# A two-helix minibinder against ribosomal RNA methyltransferase H

The target was ribosomal RNA large subunit methyltransferase H from Alphaproteobacteria, an enzyme that methylates 23S rRNA.

Target sequence: MNLTLAAIGRLKSQEPEHILTLDWMGRADAMGKPLGFKSVRLMEVDPRLREPDRDKEAAALLAAIEPGSFIIALDERGDTPGSVRFANRLAALRDQGTRQVVLVIGGPDGHGEALKRAAHQSLAFGSWTWPHKLVRAMAAEQIYRAIAILSGTPYHRV

The starting binder was a 63-residue miniprotein: MSIKELPEEVRNIIKYIFLKSFAKFLEELDKALKELGFSDEETDEILNKEREENAKEYKRLFG

Modelled complex:
């Protein structure tokens, strides 16, 4: 199963939030391969808007997401499963034969309606009052922890 | 001199240490709480509260 963290906006290569995001995603990618996670990657989507526009952001995200992907919207009003339950949700999607899961971080104004309608689930990794750059770093850390939890589970039971 | 007054390269190093140390702290806290017999729900509540406090501290330090 392919796992993608999709985010609105680009960070510069020297920004600590970007460096840590790529580090966590890279570690999760390497650890996930023997567990049936073919790839774990970041996808930055830059709609190049002068001002935030959640409808244009949603359209850009959906255009970049492969058709047939399982879409999880990261939203402050989503449920908060914790690390173990999140790991088990990813394992269940893998075991169901899901080809790709895309966790989506919107722009500063949240998700547009088209993204909300397309999303299969909504999650929050806690209260989403976090600064926008911090959100993707913390999401990447949560993905890494989920894969790490699955690596410690008896292999035939995941 | 506050962290905000330091050169950008130094501020980035401090921010990196802060975020990486926090991620390790959450990992060890999760492990310790589970070893002490806390439920998943109790553990998740504690970890989520710590993530919120970290976001406030991040904002205070790096603005």
């Amino acid at each position: 199963m392919n796992l993608t963290l999709a985010a609105i906006g680009r960070l510069k290569s020297q920004e600590p939030e970007h460096i840590l995001t790529l580090d966590w995603m890279g570690r999760a990618d390497a650890m996930g391969k023997p567990l049936g996670f073919k790839s774990v990657r970041l996808m930055e989507v830059d709609p190049r808007l002068r001002e935030p526009d959640r409808d244009k952001e949603a359209a850009a995200l959906l255009a970049a997401i492969e058709p047939g992907s399982f879409i999880i919207a990261l939203d402050e009003r989503g449920d908060t499963p914790g690390s173990v339950r999140f790991a088990n949700r990813l394992a269940a999607l893998r075991d169901q034969g899901t080809r790709q899961v895309v966790l989506v971080i919107g722009g500063p104004d949240g998700h547009g309606e088209a993204l909300k309608r397309a999303a299969h689930q909504s999650l929050a990794f806690g209260s989403w009052t976090w600064p926008h750059k911090l959100v993707r770093a913390m999401a990447a850390e949560q993905i890494y922890r989920a894969i790490a939890i699955l690596s410690g589970t008896p292999y035939h039971r995941v | 001199m506050s962290i905000k007054e330091l050169p950008e390269e130094v501020r980035n190093i401090i921010k990196y240490i802060f975020l990486k140390s926090f991620a390790k702290f959450l990992e060890e806290l999760d492990k310790a709480l589970k070893e002490l017999g806390f439920s998943d729900e109790e553990t998740d509540e504690i970890l989520n509260k710590e993530r919120e406090e970290n976001a406030k501290e991040y904002k205070r330090l790096f603005g």

The site combined helical surfaces with neighboring loops. Binder helix 1 lay along target P16, E17, I19, L20 and W24, while helix 2 ran past target G82, S127, W130, L134 and M138. All structures and binding effects described here were computed, and however plausible they look, none was measured.

Each candidate was made from, and compared with, the reference, meaning the best design up to that point. Mutations always refer to the binder.

## Along the two helices

The first candidate, N48D, left predicted affinity about where it was. In helix 2, N48 had no stable contact with the target, and the aspartate only grazed target Q142. The added negative charge apparently found little to work with, and the starting design remained the reference.

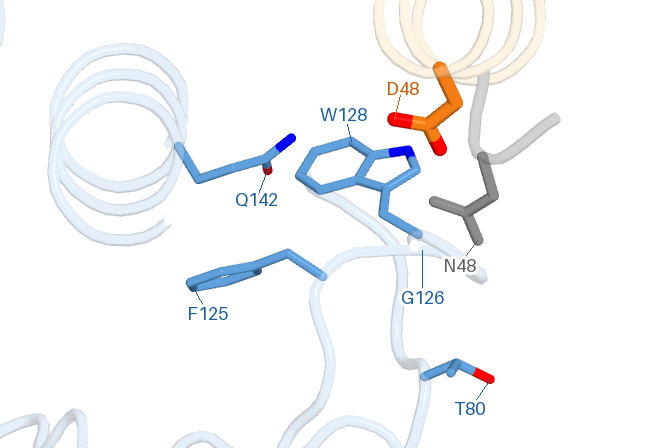
N48D near target T80, F125, G126, W128 and Q142, with the old side chain in gray, the new one in orange and target residues in blue. Throughout, dashed lines are the polar contacts of just the one model drawn; some don't hold up in repeat predictions, and the text doesn't count them.

Pairing L26M with E41D produced no real change in computed binding. In helix 1, L26 had brushed target E141, and methionine made no lasting contact. Position 41, in helix 2, stayed out of touch with the target as either acid. Neither mutation was kept.

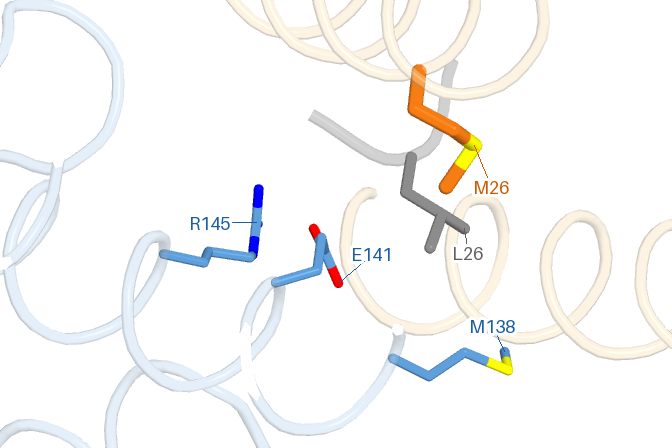
L26M beside target M138, E141 and R145.

Y16M was also neutral in the prediction. The binder's tyrosine in helix 1 rested against target P16 and I19, and methionine covered the same residues. A flexible nonpolar chain could seemingly stand in for the ring, but with no advantage, so tyrosine stayed.

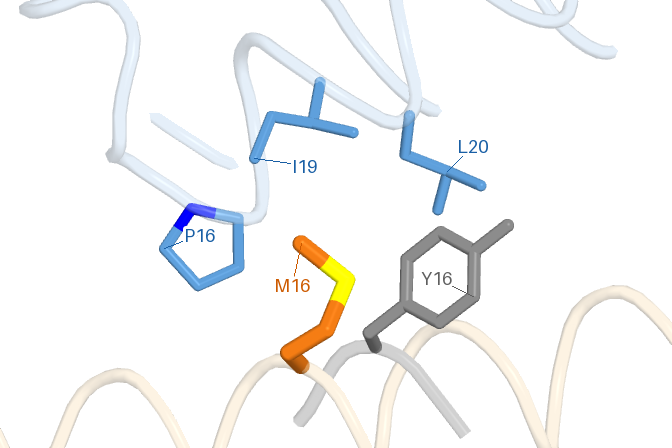
Y16M against target P16, I19 and L20.

## Helix 2 and the target's loops

With D44N, predicted affinity held steady. Both aspartate and asparagine sat against target G82, suggesting that the charge mattered little when the side chain remained small and polar. The reference kept D44.

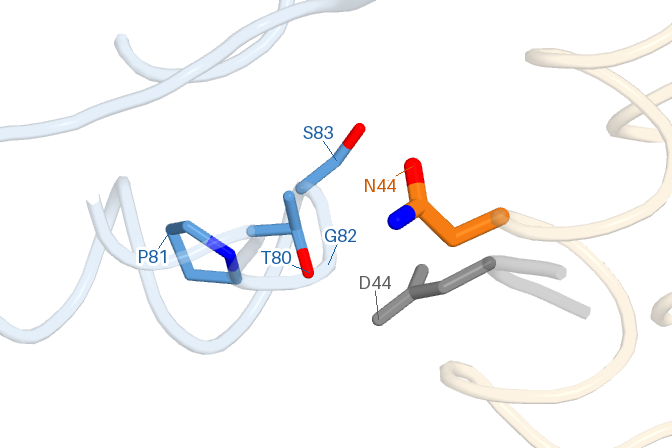
D44N beside target T80, P81, G82 and S83.

D44L, at the same position, gave a predicted loss and was dropped. Leucine spread its contact from target G82 to T80 and P81, and binder K59 gained a hydrogen bond to the backbone of target T129. Those additions did not explain the loss. One possibility is that leucine covered polar loop backbone without being able to hydrogen-bond to it.

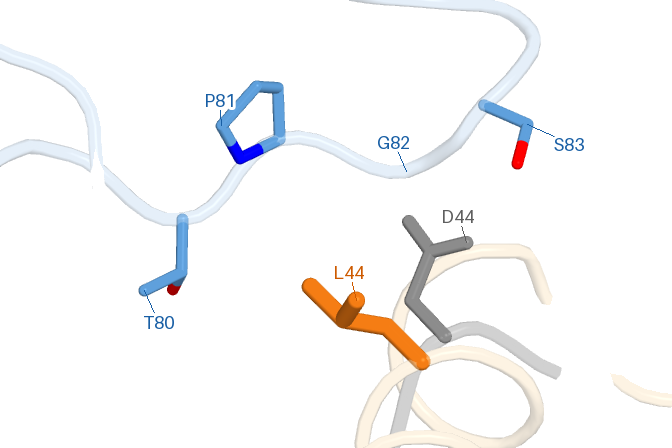
D44L beside target T80, P81, G82 and S83.

E52H made little difference to computed binding and was not adopted. The glutamate's hydrogen bond to the backbone of target S127 gave way to histidine packing against G126. Elsewhere, binder E27 came to rest on target H156 and bonded to its backbone, so the new contacts may have offset the old one.

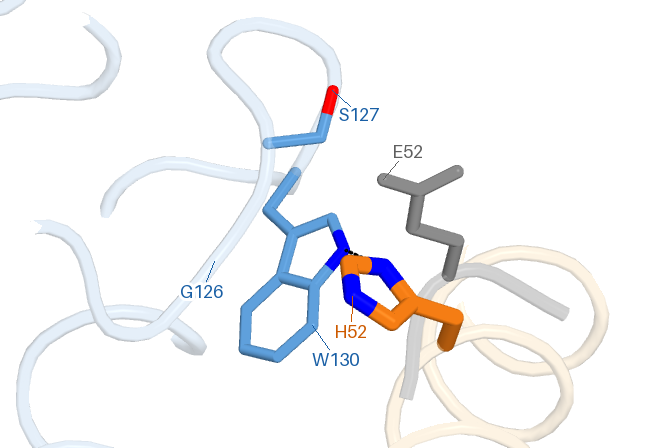
E52H near target G126, S127 and W130.

The combination of K20P and E52R caused a large predicted loss and was discarded. Binder K20 had only skimmed target L20, and E52 had held the S127 backbone, but the candidate could not be placed reliably on the target. Proline may have disrupted helix 1, or arginine may have suited the loop poorly; the two effects could not be separated.

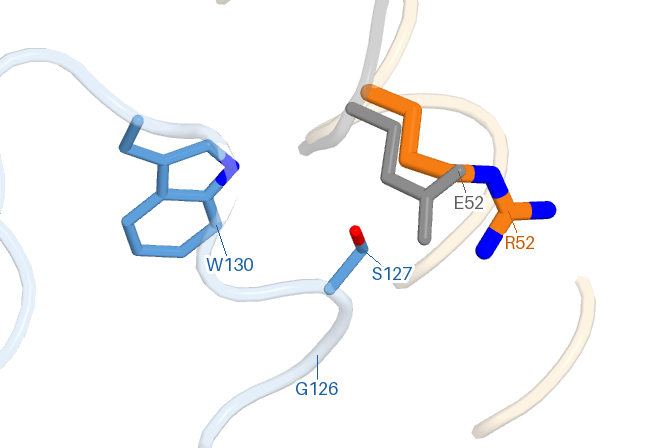
E52R, laid onto the earlier design's pose, near target G126, S127 and W130.

When K15Q and D44I were introduced together, computed binding fell sharply. In the reference, helix 1 residue K15 lay against target P16 and E17 and formed a salt bridge with the latter, while D44 touched G82. The candidate had no trustworthy binding geometry and was set aside. Glutamine cannot form that salt bridge, and isoleucine again put a nonpolar group by the loop, so either could have contributed.

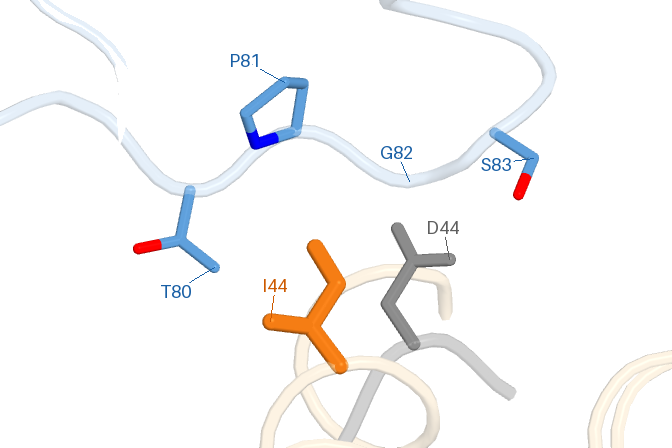
D44I beside target T80, P81, G82 and S83.

N48K alone made predicted affinity much lower. Although the asparagine had no steady partner, its replacement left the binder's placement uncertain, so no new contacts could be read. Since aspartate had been tolerated, the length or positive charge of lysine was a plausible cause. The starting design was still the reference.

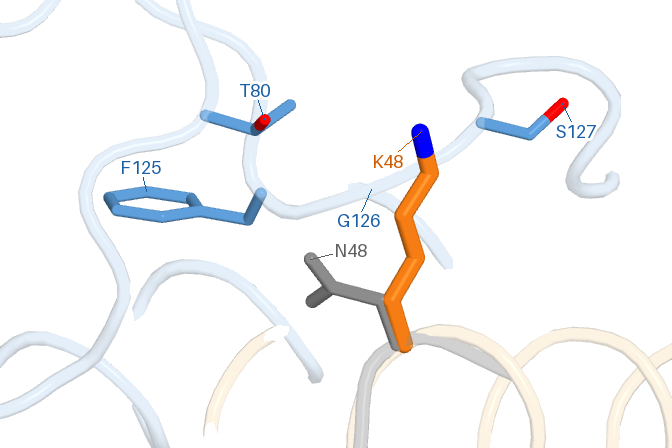
N48K, laid onto the earlier design's pose, near target T80, F125, G126 and S127.

## Helix 1 and the target's helical face

L19M together with K34N brought a predicted gain, and this candidate became the reference. Binder L19 had packed against target L20, whereas the longer, more flexible methionine also reached P16 and E17. Position 34 had no stable target contact before or after. Broader packing was an attractive explanation, but removing a positive charge might also have helped, and neither mutation was tested alone.

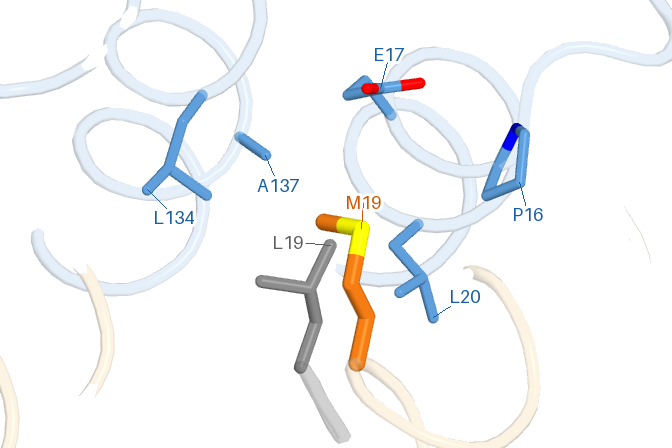
L19M among target P16, E17, L20, L134 and A137.

Next came S21K with N34K, and computed binding went down steeply. Position 21 made no persistent contact as serine or lysine. The restored K34, unlike the asparagine, lay close to target R145, where like charges could repel. Yet the starting design had also carried K34, and S21K might have played a part, so repulsion was an incomplete explanation. Both mutations were rejected.

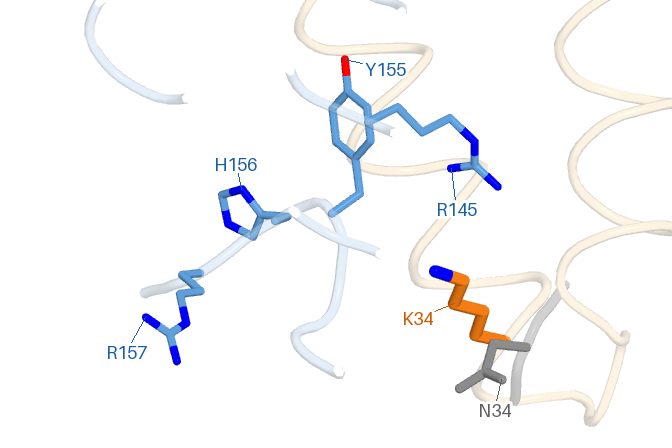
N34K near target R145, Y155, H156 and R157.

For Y16F, predicted affinity was lower. Phenylalanine kept the tyrosine's packing against target P16 and I19, and binder D44 gained a hydrogen bond to target S83. The contacts offered no explanation, and a simple need for the hydroxyl seemed unlikely, since methionine had been tolerated in the earlier reference. Y16 was retained.

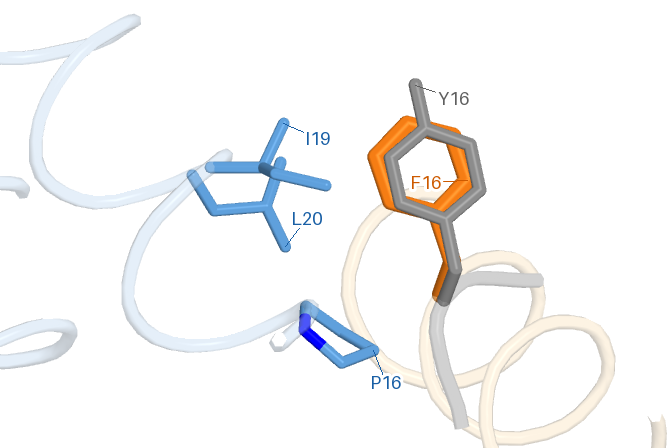
Y16F against target P16, I19 and L20.

A23F raised predicted affinity and was carried forward. Alanine had touched only target W24, while the phenyl ring also reached L20, A137, M138 and the side chain of E141. It probably filled a largely nonpolar space that a methyl group had left open. Binder E27 also gained packing with target W24, D30 with Y155, and D44 a hydrogen bond to S83, while M19 lost touch with P16.

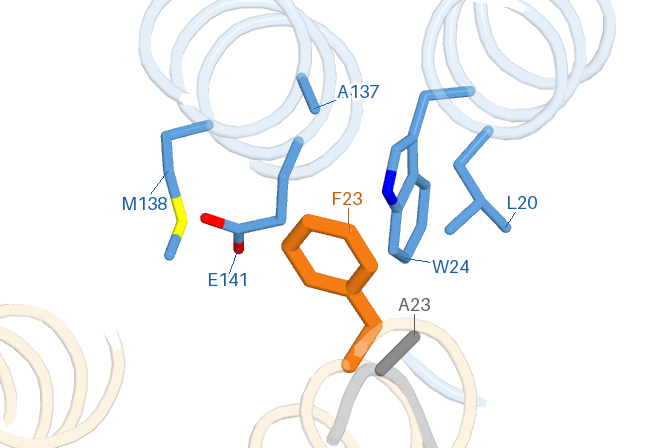
A23F among target L20, W24, A137, M138 and E141.

## The surfaces around target W130 and W24

After A55V, computed binding was essentially unchanged. In helix 2, alanine already met target W130, and valine added L134. Binder M19 regained target P16, but R51 lost its packing against W130, as did E52 against S127. The extra bulk appeared to trade some contacts for others, so alanine was kept.

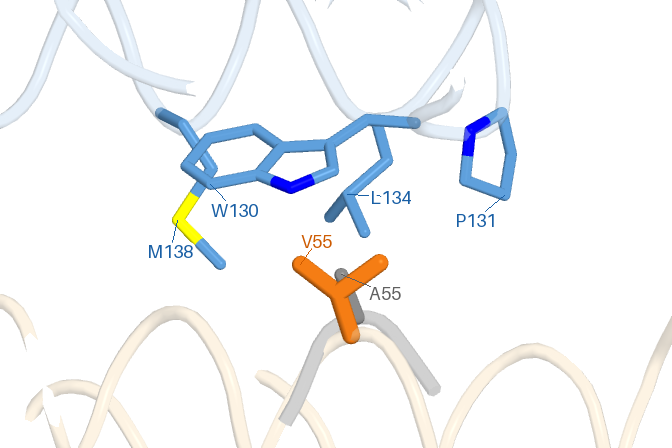
A55V beside target W130, P131, L134 and M138.

E27W delivered a predicted gain and became the reference. The glutamate, in helix 1, had lain against target W24 and Y155 and formed a salt bridge with the target's R27. Tryptophan gave up that bridge, kept both packing partners, reached Y144, R145 and V158, and hydrogen-bonded to E141. An indole offers a broad ring surface and an NH donor, which likely suited this aromatic patch with an acid beside it. The gain came even though binder F23 lost contact with target L20, and D44 lost a hydrogen bond to S83 and a salt bridge to R145.

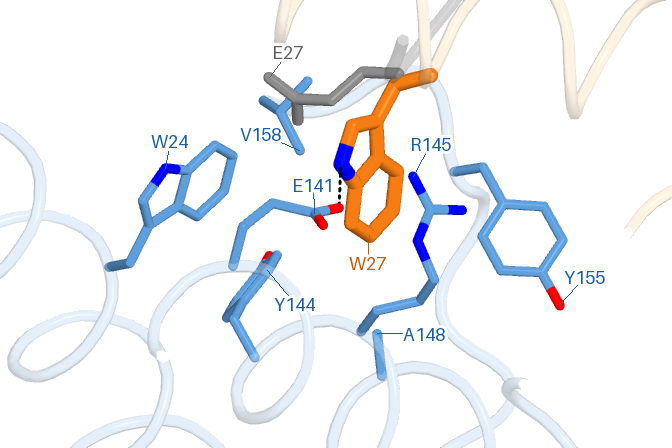
E27W among target W24, E141, Y144, R145, A148, Y155 and V158.

W27K resulted in a predicted loss, so tryptophan stayed. Lysine still touched target W24, Y155 and V158, added H156 and bonded to the V158 backbone. However, it gave up Y144, R145 and the E141 hydrogen bond, and it put a positive charge near target R27. Binder F23 recovered target L20 and D44 recovered S83, while Y16 lost I19. Losing the ring and adding repulsion probably outweighed the new contacts.

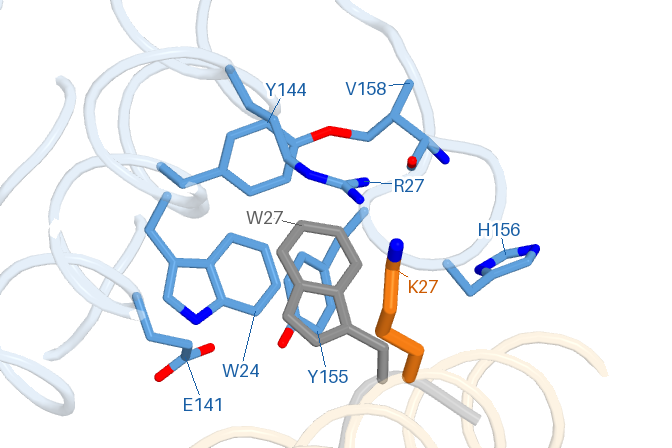
W27K among target W24, R27, E141, Y144, Y155, H156 and V158.

## The interface as a whole

The best design carried L19M, A23F, E27W and K34N. Its predicted affinity was far higher than that of the start, and its interface was modelled with confidence.

Final sequence: MSIKELPEEVRNIIKYIFMKSFFKFLWELDKALNELGFSDEETDEILNKEREENAKEYKRLFG

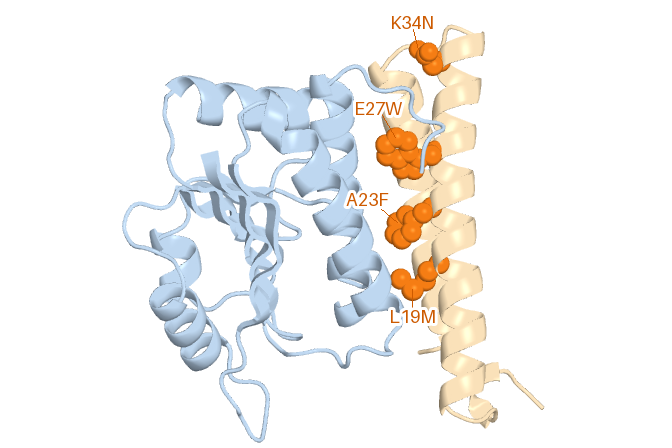
The final complex, with the target in pale blue, the binder in pale orange and side chains that differ from the start as orange spheres.

The predictions favored large aromatic side chains on binder helix 1: phenylalanine at 23, against target W24, A137 and M138, and tryptophan at 27, packing among W24, Y144 and Y155 while bonding to E141. These had the clearest support, because each improved computed binding as a single mutation. Methionine at 19 and asparagine at 34 were favored only as a pair. At 16, tyrosine or methionine suited target P16 and I19, whereas phenylalanine fared worse.

Polar contacts surrounded this core in the model, although most were never tested alone. Binder K15 and Y58 engaged target E17, D30 paired with R145, R51 with E141, and E52 bonded to S127 and W130. On helix 2, the predictions favored a small polar residue at 44, accepted asparagine or aspartate at 48, and found alanine sufficient at 55.

They argued against leucine at 44 and lysine at 27 or 48. Proline at 20, arginine at 52, glutamine at 15, isoleucine at 44, and lysine at 21 or 34 were also suspect, but each was introduced only alongside another mutation.